Client: The target is a DUF4283 domain-containing protein from Triticeae, possibly just one domain of it. What site does my antibody Fv face?

Target: MGAKGVLNIAWVNVSNIPLDKIHDRNIAYVGSLVGVTLDIDKATVNRPESVRIKLGCRDAEDIPIKAEGVLGGHFDNFFYSVDKTIVKNPPKEGITVS

Starting design: VH: QVQLQESGPGLVKPSETLSLTCTVSGFSVSGKIWHWVRQAPGKGLEWLGVIDKSLKTTYNTPFTSRLTISVDTSKNQFSLKLSSVTAADTAVYYCARQTNNGLAHWGQGTLVTVSS VL: EIVLTQSPDFQSVTPKEKVTITCRASQSILIFLHWYQQKPDQSPKLLIKHATQSISGIPSRFSGSGSGTDFTLTINSLEAEDAATYYCQQVFSDPLTFGQGTKLEIK

Predicted starting complex, target first:
Amino acid sequence: MGAKGVLNIAWVNVSNIPLDKIHDRNIAYVGSLVGVTLDIDKATVNRPESVRIKLGCRDAEDIPIKAEGVLGGHFDNFFYSVDKTIVKNPPKEGITVS
Amino acid sequence: QVQLQESGPGLVKPSETLSLTCTVSGFSVSGKIWHWVRQAPGKGLEWLGVIDKSLKTTYNTPFTSRLTISVDTSKNQFSLKLSSVTAADTAVYYCARQTNNGLAHWGQGTLVTVSS
Amino acid sequence: EIVLTQSPDFQSVTPKEKVTITCRASQSILIFLHWYQQKPDQSPKLLIKHATQSISGIPSRFSGSGSGTDFTLTINSLEAEDAATYYCQQVFSDPLTFGQGTKLEIK
């Protein structure tokens, strides 16, 4: 069924980004492995365990627990824990995915 | 409601290929992450492998030369083939869907016995 | 490969007691451990994700703790229906692995 998709939003904790590589471009890339990186929770960028991002997705259940990517020429696994889901009804005049 | 159903022969002869299919109901097999897990009678769970959204497979080390996991989108199914079976491959075989909550959806399991 | 060692292998328990099951990883897996319950002749059921996070529909008496190498599943005030085998699973590194299981029986 090829109806247009509605972009759902999930807050996701992303782990295993090397501390010396935790900056916006790399964080956005790591989010892009599993969805659309919409925002980075700036309060969490300096935490040792994980960075929280706002991720656009088709279904928060389908965000994988890990995905392989490349930072600084090295393959590594990055880990994604859904913190909370903002369930979006398709907005009539609001947020759309096109 | 999401349902997963394993199917295939319950008896396979040694040295032959065990072939199982998981039929998916309630949504598309495409764009999801699918696992096979088995459990020998009276024993624990053993992860066999996974096929991801890009159809990339990862197999548990003892099975890398014998195991094939594939997806058939036209039938809304994914499959397992395990070649050169022995009695040690007797188990209940489960298909499972991965979500961010881990293996959240499981089939009922199907017993496969390897015996002459 | 990451080995998960559960303790105990078997425990006979009385209803309403607090029950603790441990899982030890052979190397750090951060928080990337899940817990499953499997009742006889049933498929496994996910109880806890990422060491500590609850799953909708799972009774609140189930909780998880730990990080790194040492993890614990706790059942506060055990109920008769909790008689089952419990497995931990690491999702940090391929190949994914399960612990050997802990069987709980009611006294």

Consultant: It faces acidic E61 and D62 on a target helix, nonpolar I63, P64 and I65 in a loop, and strand residues including K66 and F79 through V82. The structures and binding effects here all come from computation, with no measurement behind them. Binder residues carry a VH or VL label and are numbered sequentially along each chain; unlabelled residues are the target's.

Client: Each variant builds on the best so far, the working design. What does VL F92N do?

Consultant: This swap is predicted to be very harmful. VL F92, in CDR-L3, rests against F79, and with asparagine the antibody has no reliable placement. A small polar amide probably cannot replace that aromatic contact.

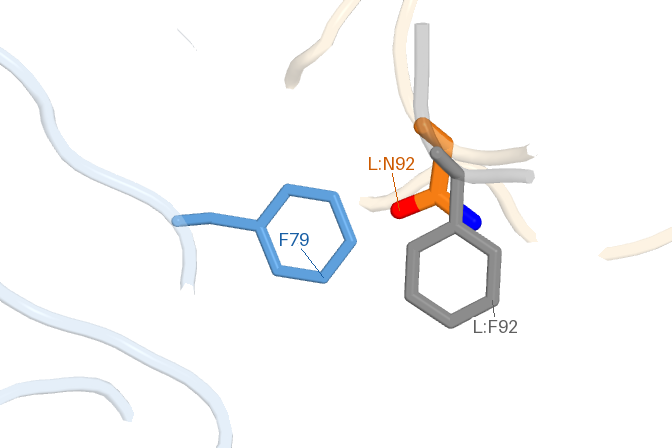
VL F92N beside target F79, with the old side chain gray, the new one orange and target residues blue. Each close-up shows one of several predicted models, with close polar atoms joined by dashes; the discussion ignores those that don't recur across predictions.

Client: What about VH K53V with VH R97W?

Consultant: The pair is predicted to be very harmful. VH K53 hydrogen-bonds to the D62 backbone, and VH R97 forms salt bridges with E61 and D62. Removing positive charges from this acidic patch is a plausible cause, but the variant's structure is too uncertain to confirm it.

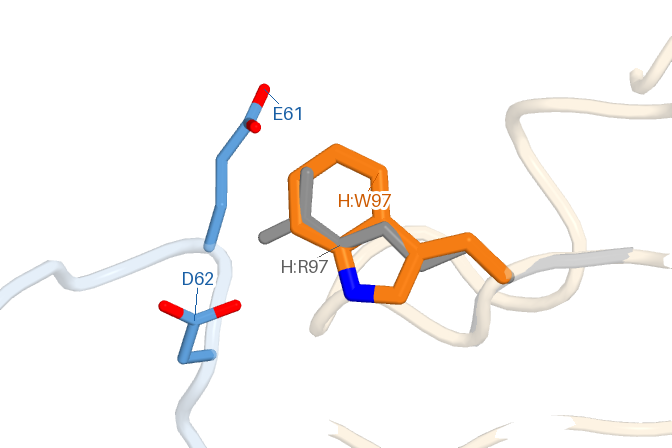
VH R97W near target E61 and D62, with the variant laid onto the earlier design's pose.

Client: And VH T99G with VL I55L?

Consultant: Together they are predicted to be strongly harmful. VH T99, in CDR-H3, lies against E61, while VL I55 makes no consistent contact. No dependable complex emerges, so the cause remains open.

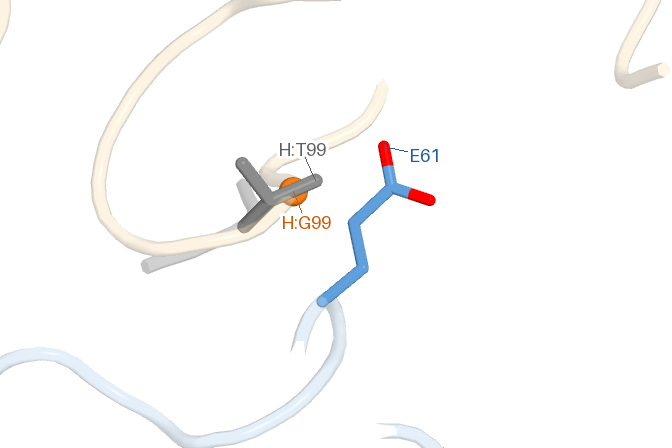
VH T99G beside target E61.

Client: How does VH K53R fare?

Consultant: It is predicted to be very helpful, and it enters the working design. In CDR-H2, arginine keeps the hydrogen bond to the D62 backbone, adds one to the V34 backbone and leans on P64. Its longer reach and broad guanidinium group probably let it bridge these spots. Elsewhere, VH Q98 settles against I65, and VL Q53 loses its hydrogen bond to S81.

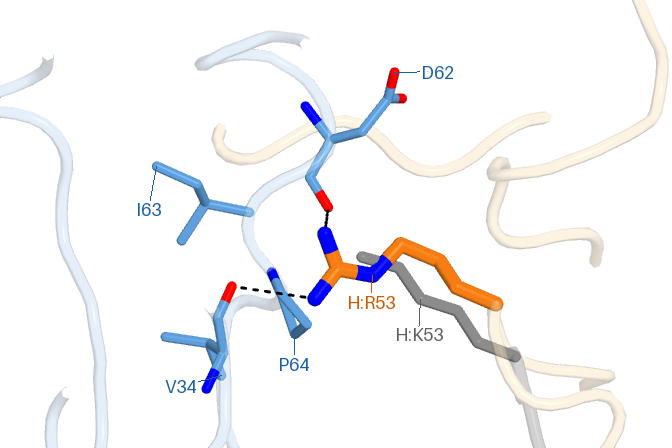
VH K53R with target V34, D62, I63 and P64.

Client: What happens with VH G102A?

Consultant: The swap is predicted to be very harmful. This CDR-H3 glycine just grazes I65, and with alanine the binding arrangement becomes uncertain. There may be no room for a methyl group, or the loop may need a backbone shape that favors glycine.

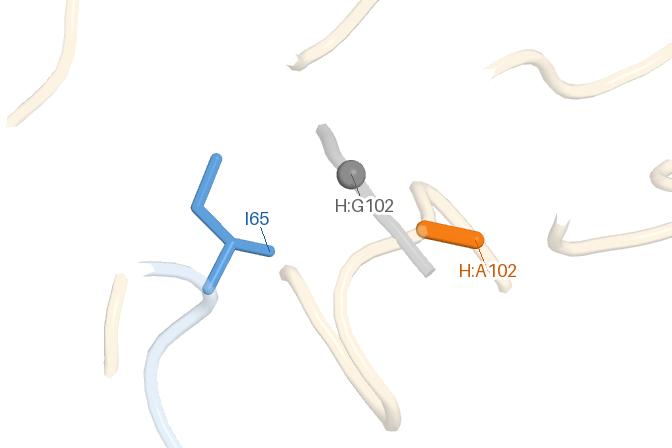
VH G102A beside target I65.

Client: Suppose we combine VH K32R, VH T99G and VL F32V.

Consultant: That is predicted to be harmful. VH R32 preserves the D62 salt bridge, and VL V32 still meets F79, while VL L30 gains contact with N16 and F79. However, VH G99 only skims E61, and VH R53 loses its hydrogen bonds to the target backbone. Those losses may outweigh the gains, though no single swap can be blamed.

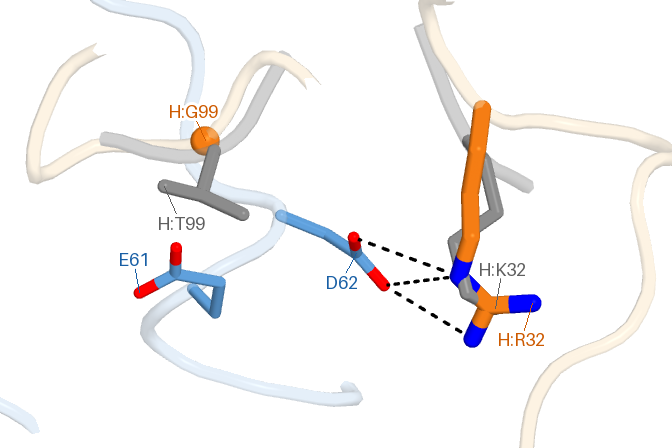
VH T99G and VH K32R near target E61 and D62.

Client: What of VH Q98E, VH T99G and VH L103F?

Consultant: This variant is predicted to be harmful too. VH E98 stays against I65 and adds a hydrogen bond to its backbone, while VH position 103 has no lasting contact either way. Glycine again loosens the fit against E61. That could matter, as could a new negative charge near an acidic patch.

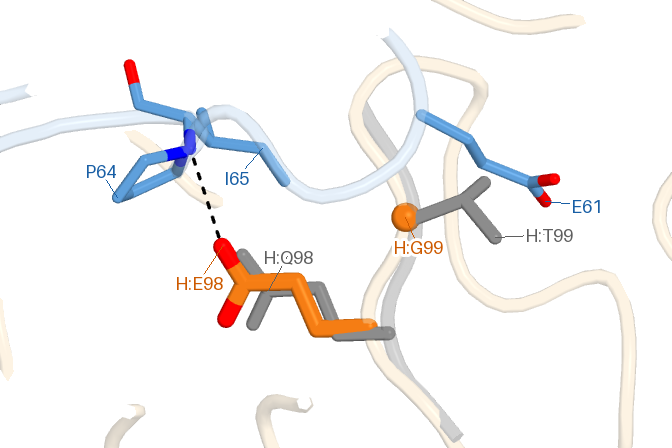
VH Q98E and VH T99G with target E61, P64 and I65.

Client: And VL F32L alone?

Consultant: Leucine there is predicted to be harmful. Both the old and new CDR-L1 side chains sit against F79, so the contacts don't explain the difference.

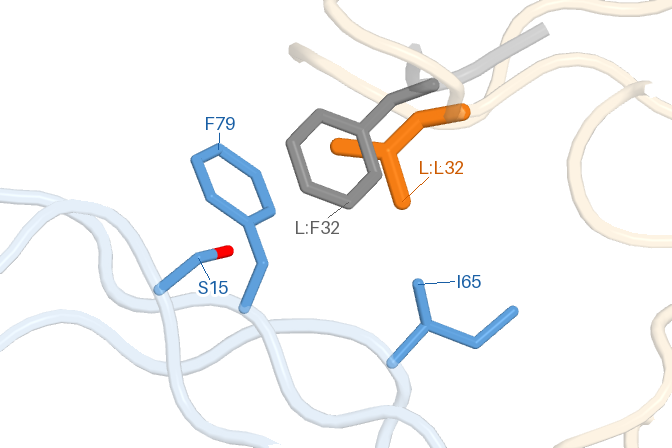
VL F32L with target S15, I65 and F79.

Client: How about VH I33R with VH R53L?

Consultant: They are predicted to be very harmful. VH R33 touches P64 as isoleucine does, but VH L53 gives up V34, D62 and P64. Leucine's side chain cannot donate hydrogen bonds, which makes it the likelier culprit, although the swaps aren't separated.

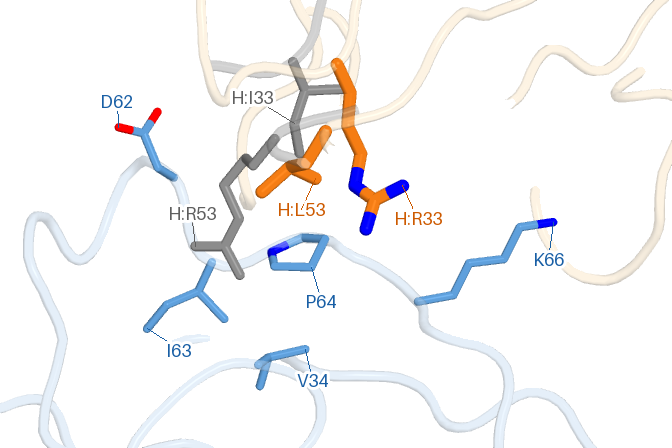
VH R53L and VH I33R with target V34, D62, I63, P64 and K66.

Client: What do VH T58K, VL S54L and VL D94S do together?

Consultant: The set is predicted to be strongly harmful. Serine removes the VL D94 salt bridge to K66, and VH K58 brings a positive charge near that same lysine, so attraction plausibly turns into repulsion. VL L54 stays out of the interface. VH I33 and VH R53 also lose their hold on P64.

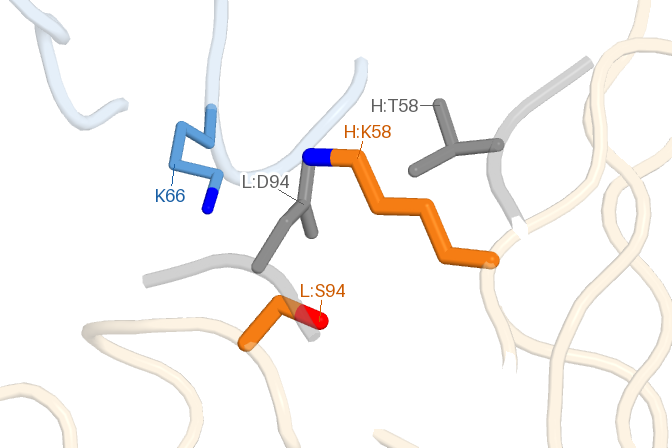
VL D94S and VH T58K around target K66.

Client: What if VL F32V comes with VL V91L?

Consultant: This pairing is predicted to be helpful, and both swaps join VH K53R in the working design. VL V32 keeps the F79 contact, and VL L91, like valine, only brushes I65, K66 and F79. Nearby, VL L30 now meets N16 and F79, and VL H50 meets I65. VH R53 loses its V34 bond and VH Q98 its I65 contact. Redistributing bulk may seat VL better, but the credit belongs to the pair.

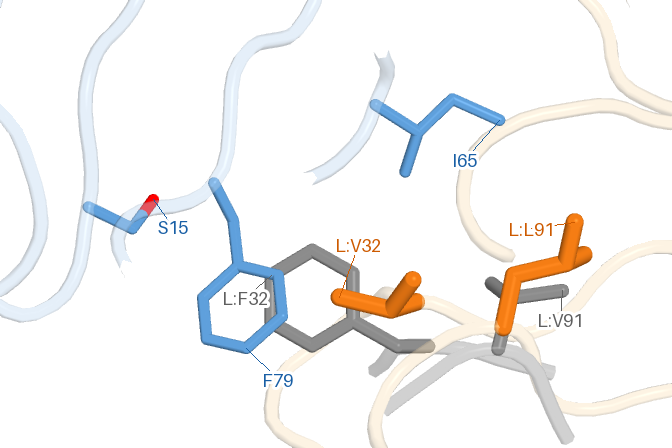
VL V91L and VL F32V with target S15, I65 and F79.

Client: And VH T99R with VH N100L?

Consultant: These are predicted to be very harmful. VH R99 gains a salt bridge to E61, but leucine loses the hydrogen bonds from VH N100 to the backbones of I63, Y80 and V82. VH N101 takes over some of them, apparently without making up the loss. The VH K32 salt bridge to D62 also disappears.

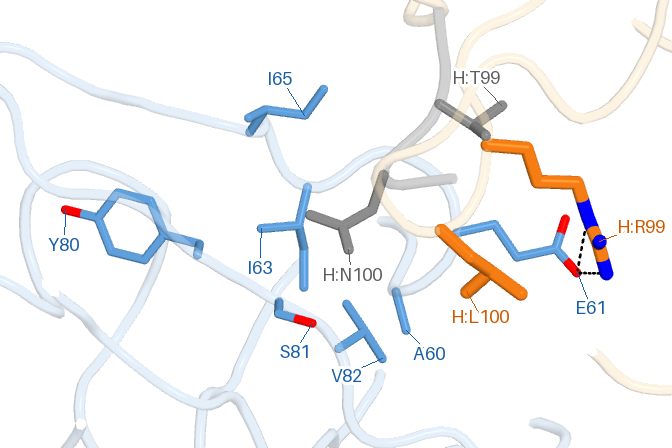
VH N100L and VH T99R with target residues including E61, I63, Y80 and V82.

Client: Does VL L96I change anything?

Consultant: It is predicted to be harmless but no real gain, so the working design keeps leucine. Neither side chain consistently reaches the target.

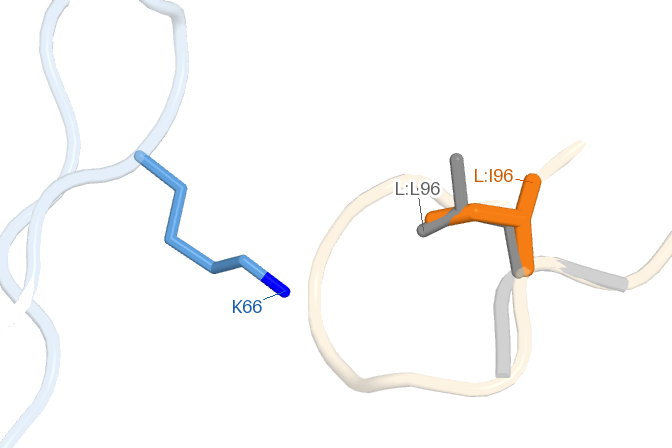
VL L96I shown with target K66.

Client: What about VH R97G, VH T99P and VL S93L?

Consultant: That combination is predicted to be very harmful, and its placement on the target is unresolved. Glycine cannot supply the VH R97 salt bridges to E61 and D62, and proline may distort the loop beside E61. VL S93 has only a glancing contact with K66 to lose. Their separate effects are unknown.

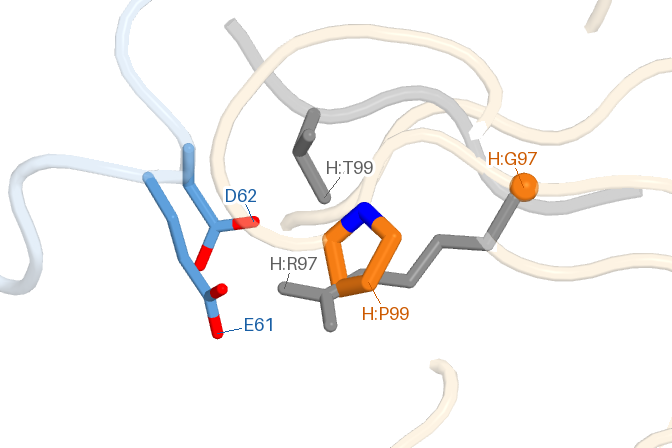
VH T99P and VH R97G near target E61 and D62, with the variant superposed on the earlier design's pose.

Client: And VH T99G plus VL D94S?

Consultant: The two are predicted to be strongly harmful. The salt bridge to K66 goes, glycine makes only faint contact with E61, and VH R97 loses its own bridge to E61. Contacts with P64 fall away too. VH N101 picks up E61, but weaker charge pairing on both chains probably dominates.

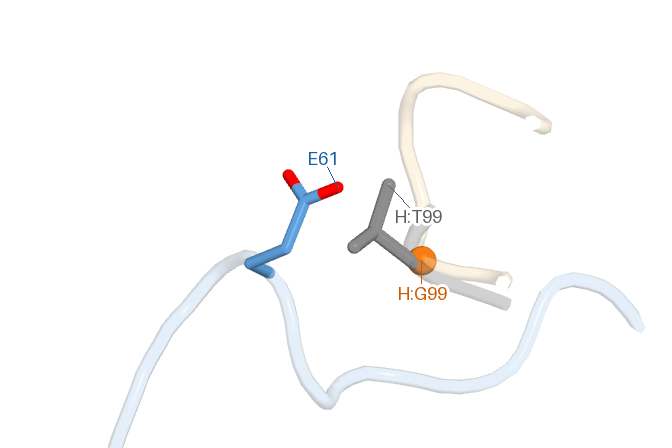
VH T99G next to target E61.

Client: How do VL I31K, VL S93G and VL L96S fare?

Consultant: They are predicted to be helpful, and all three pass into the working design. VL K31 just reaches E49, VL G93 still grazes K66, and VL S96 makes no regular contact. The backbone of VL F92 gains a hydrogen bond to K66. Glycine might let CDR-L3 adjust, and lysine might be drawn to E49, but neither effect is isolated.

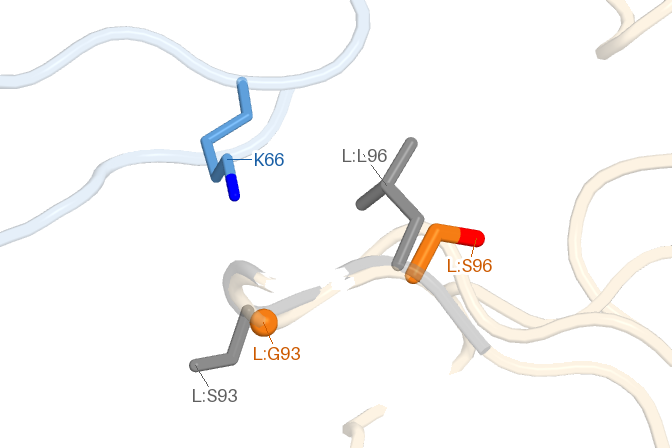
VL S93G and VL L96S shown with target K66.

Client: What follows from VL K31P, VL L91D and VL D94G?

Consultant: This variant is predicted to be very harmful. VL D91 forms a salt bridge and a backbone hydrogen bond with K66, while those from VL D94 and VL F92 vanish, as does the light touch on E49. An acid may be costly so near nonpolar I65 and F79, and proline may strain CDR-L1.

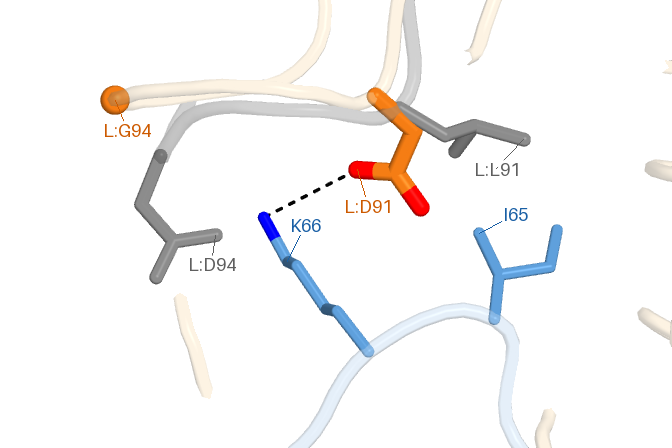
VL L91D and VL D94G with target I65 and K66.

Client: And VH N100L by itself?

Consultant: On its own it is predicted to be harmful. The backbone-to-backbone bond with E61 survives, and leucine nestles among I63, I65, Y80, S81 and V82. Yet asparagine's hydrogen bonds to the I63, Y80 and V82 backbones are gone. This pocket seems to need a polar partner more than extra nonpolar contact.

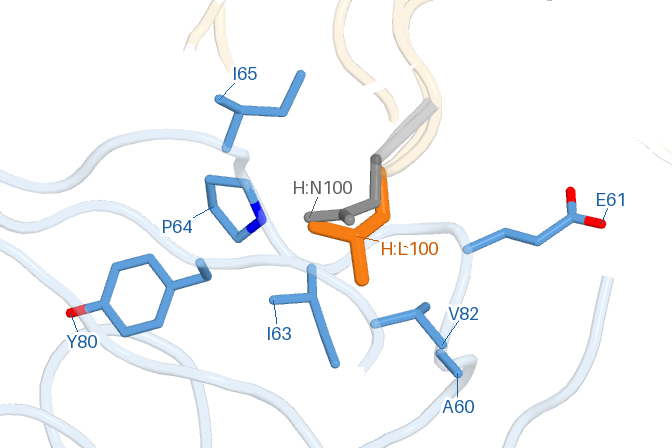
VH N100L with target residues including E61, I63, I65, Y80 and V82.

Client: Which design comes out best overall?

Consultant: The one carrying VH K53R with VL I31K, VL F32V, VL V91L, VL S93G and VL L96S. Its predicted binding is far better than the start's, and its interface is modelled with confidence.

Final design: VH: QVQLQESGPGLVKPSETLSLTCTVSGFSVSGKIWHWVRQAPGKGLEWLGVIDRSLKTTYNTPFTSRLTISVDTSKNQFSLKLSSVTAADTAVYYCARQTNNGLAHWGQGTLVTVSS VL: EIVLTQSPDFQSVTPKEKVTITCRASQSILKVLHWYQQKPDQSPKLLIKHATQSISGIPSRFSGSGSGTDFTLTINSLEAEDAATYYCQQLFGDPSTFGQGTKLEIK

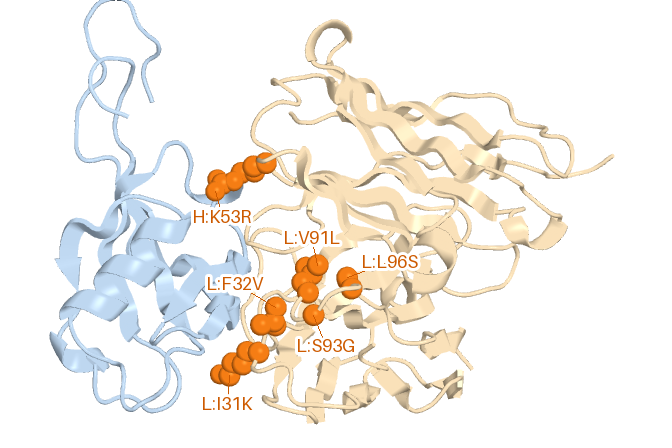
The whole final complex, with the target pale blue, the binder pale orange and side chains that differ from the start as orange spheres.

Client: So what does this target want from a binder?

Consultant: The predictions favor matched charges: VH K32 and VH R97 at the acidic patch of E61 and D62, and VL D94 opposite K66, though that evidence comes from combined swaps. Single swaps support arginine at VH 53, reaching the D62 backbone and P64; asparagine at VH 100, bonding to the target backbone; glycine at VH 102; and phenylalanine at VL 92, against F79.

Around these, the favored design covers P64 with VH I33, I65 with VH Q98 and VL H50, and F79 with VL L30 and VL V32, the valine arriving alongside VL L91. It also keeps VH T99 against E61: every variant replacing it fares worse, although always with other swaps present.

The predictions argue against stripping charge from the salt bridges, placing a positive residue near K66, enlarging VH G102, making VL 92 small and polar, or trading hydrogen bonds to the target backbone for nonpolar bulk.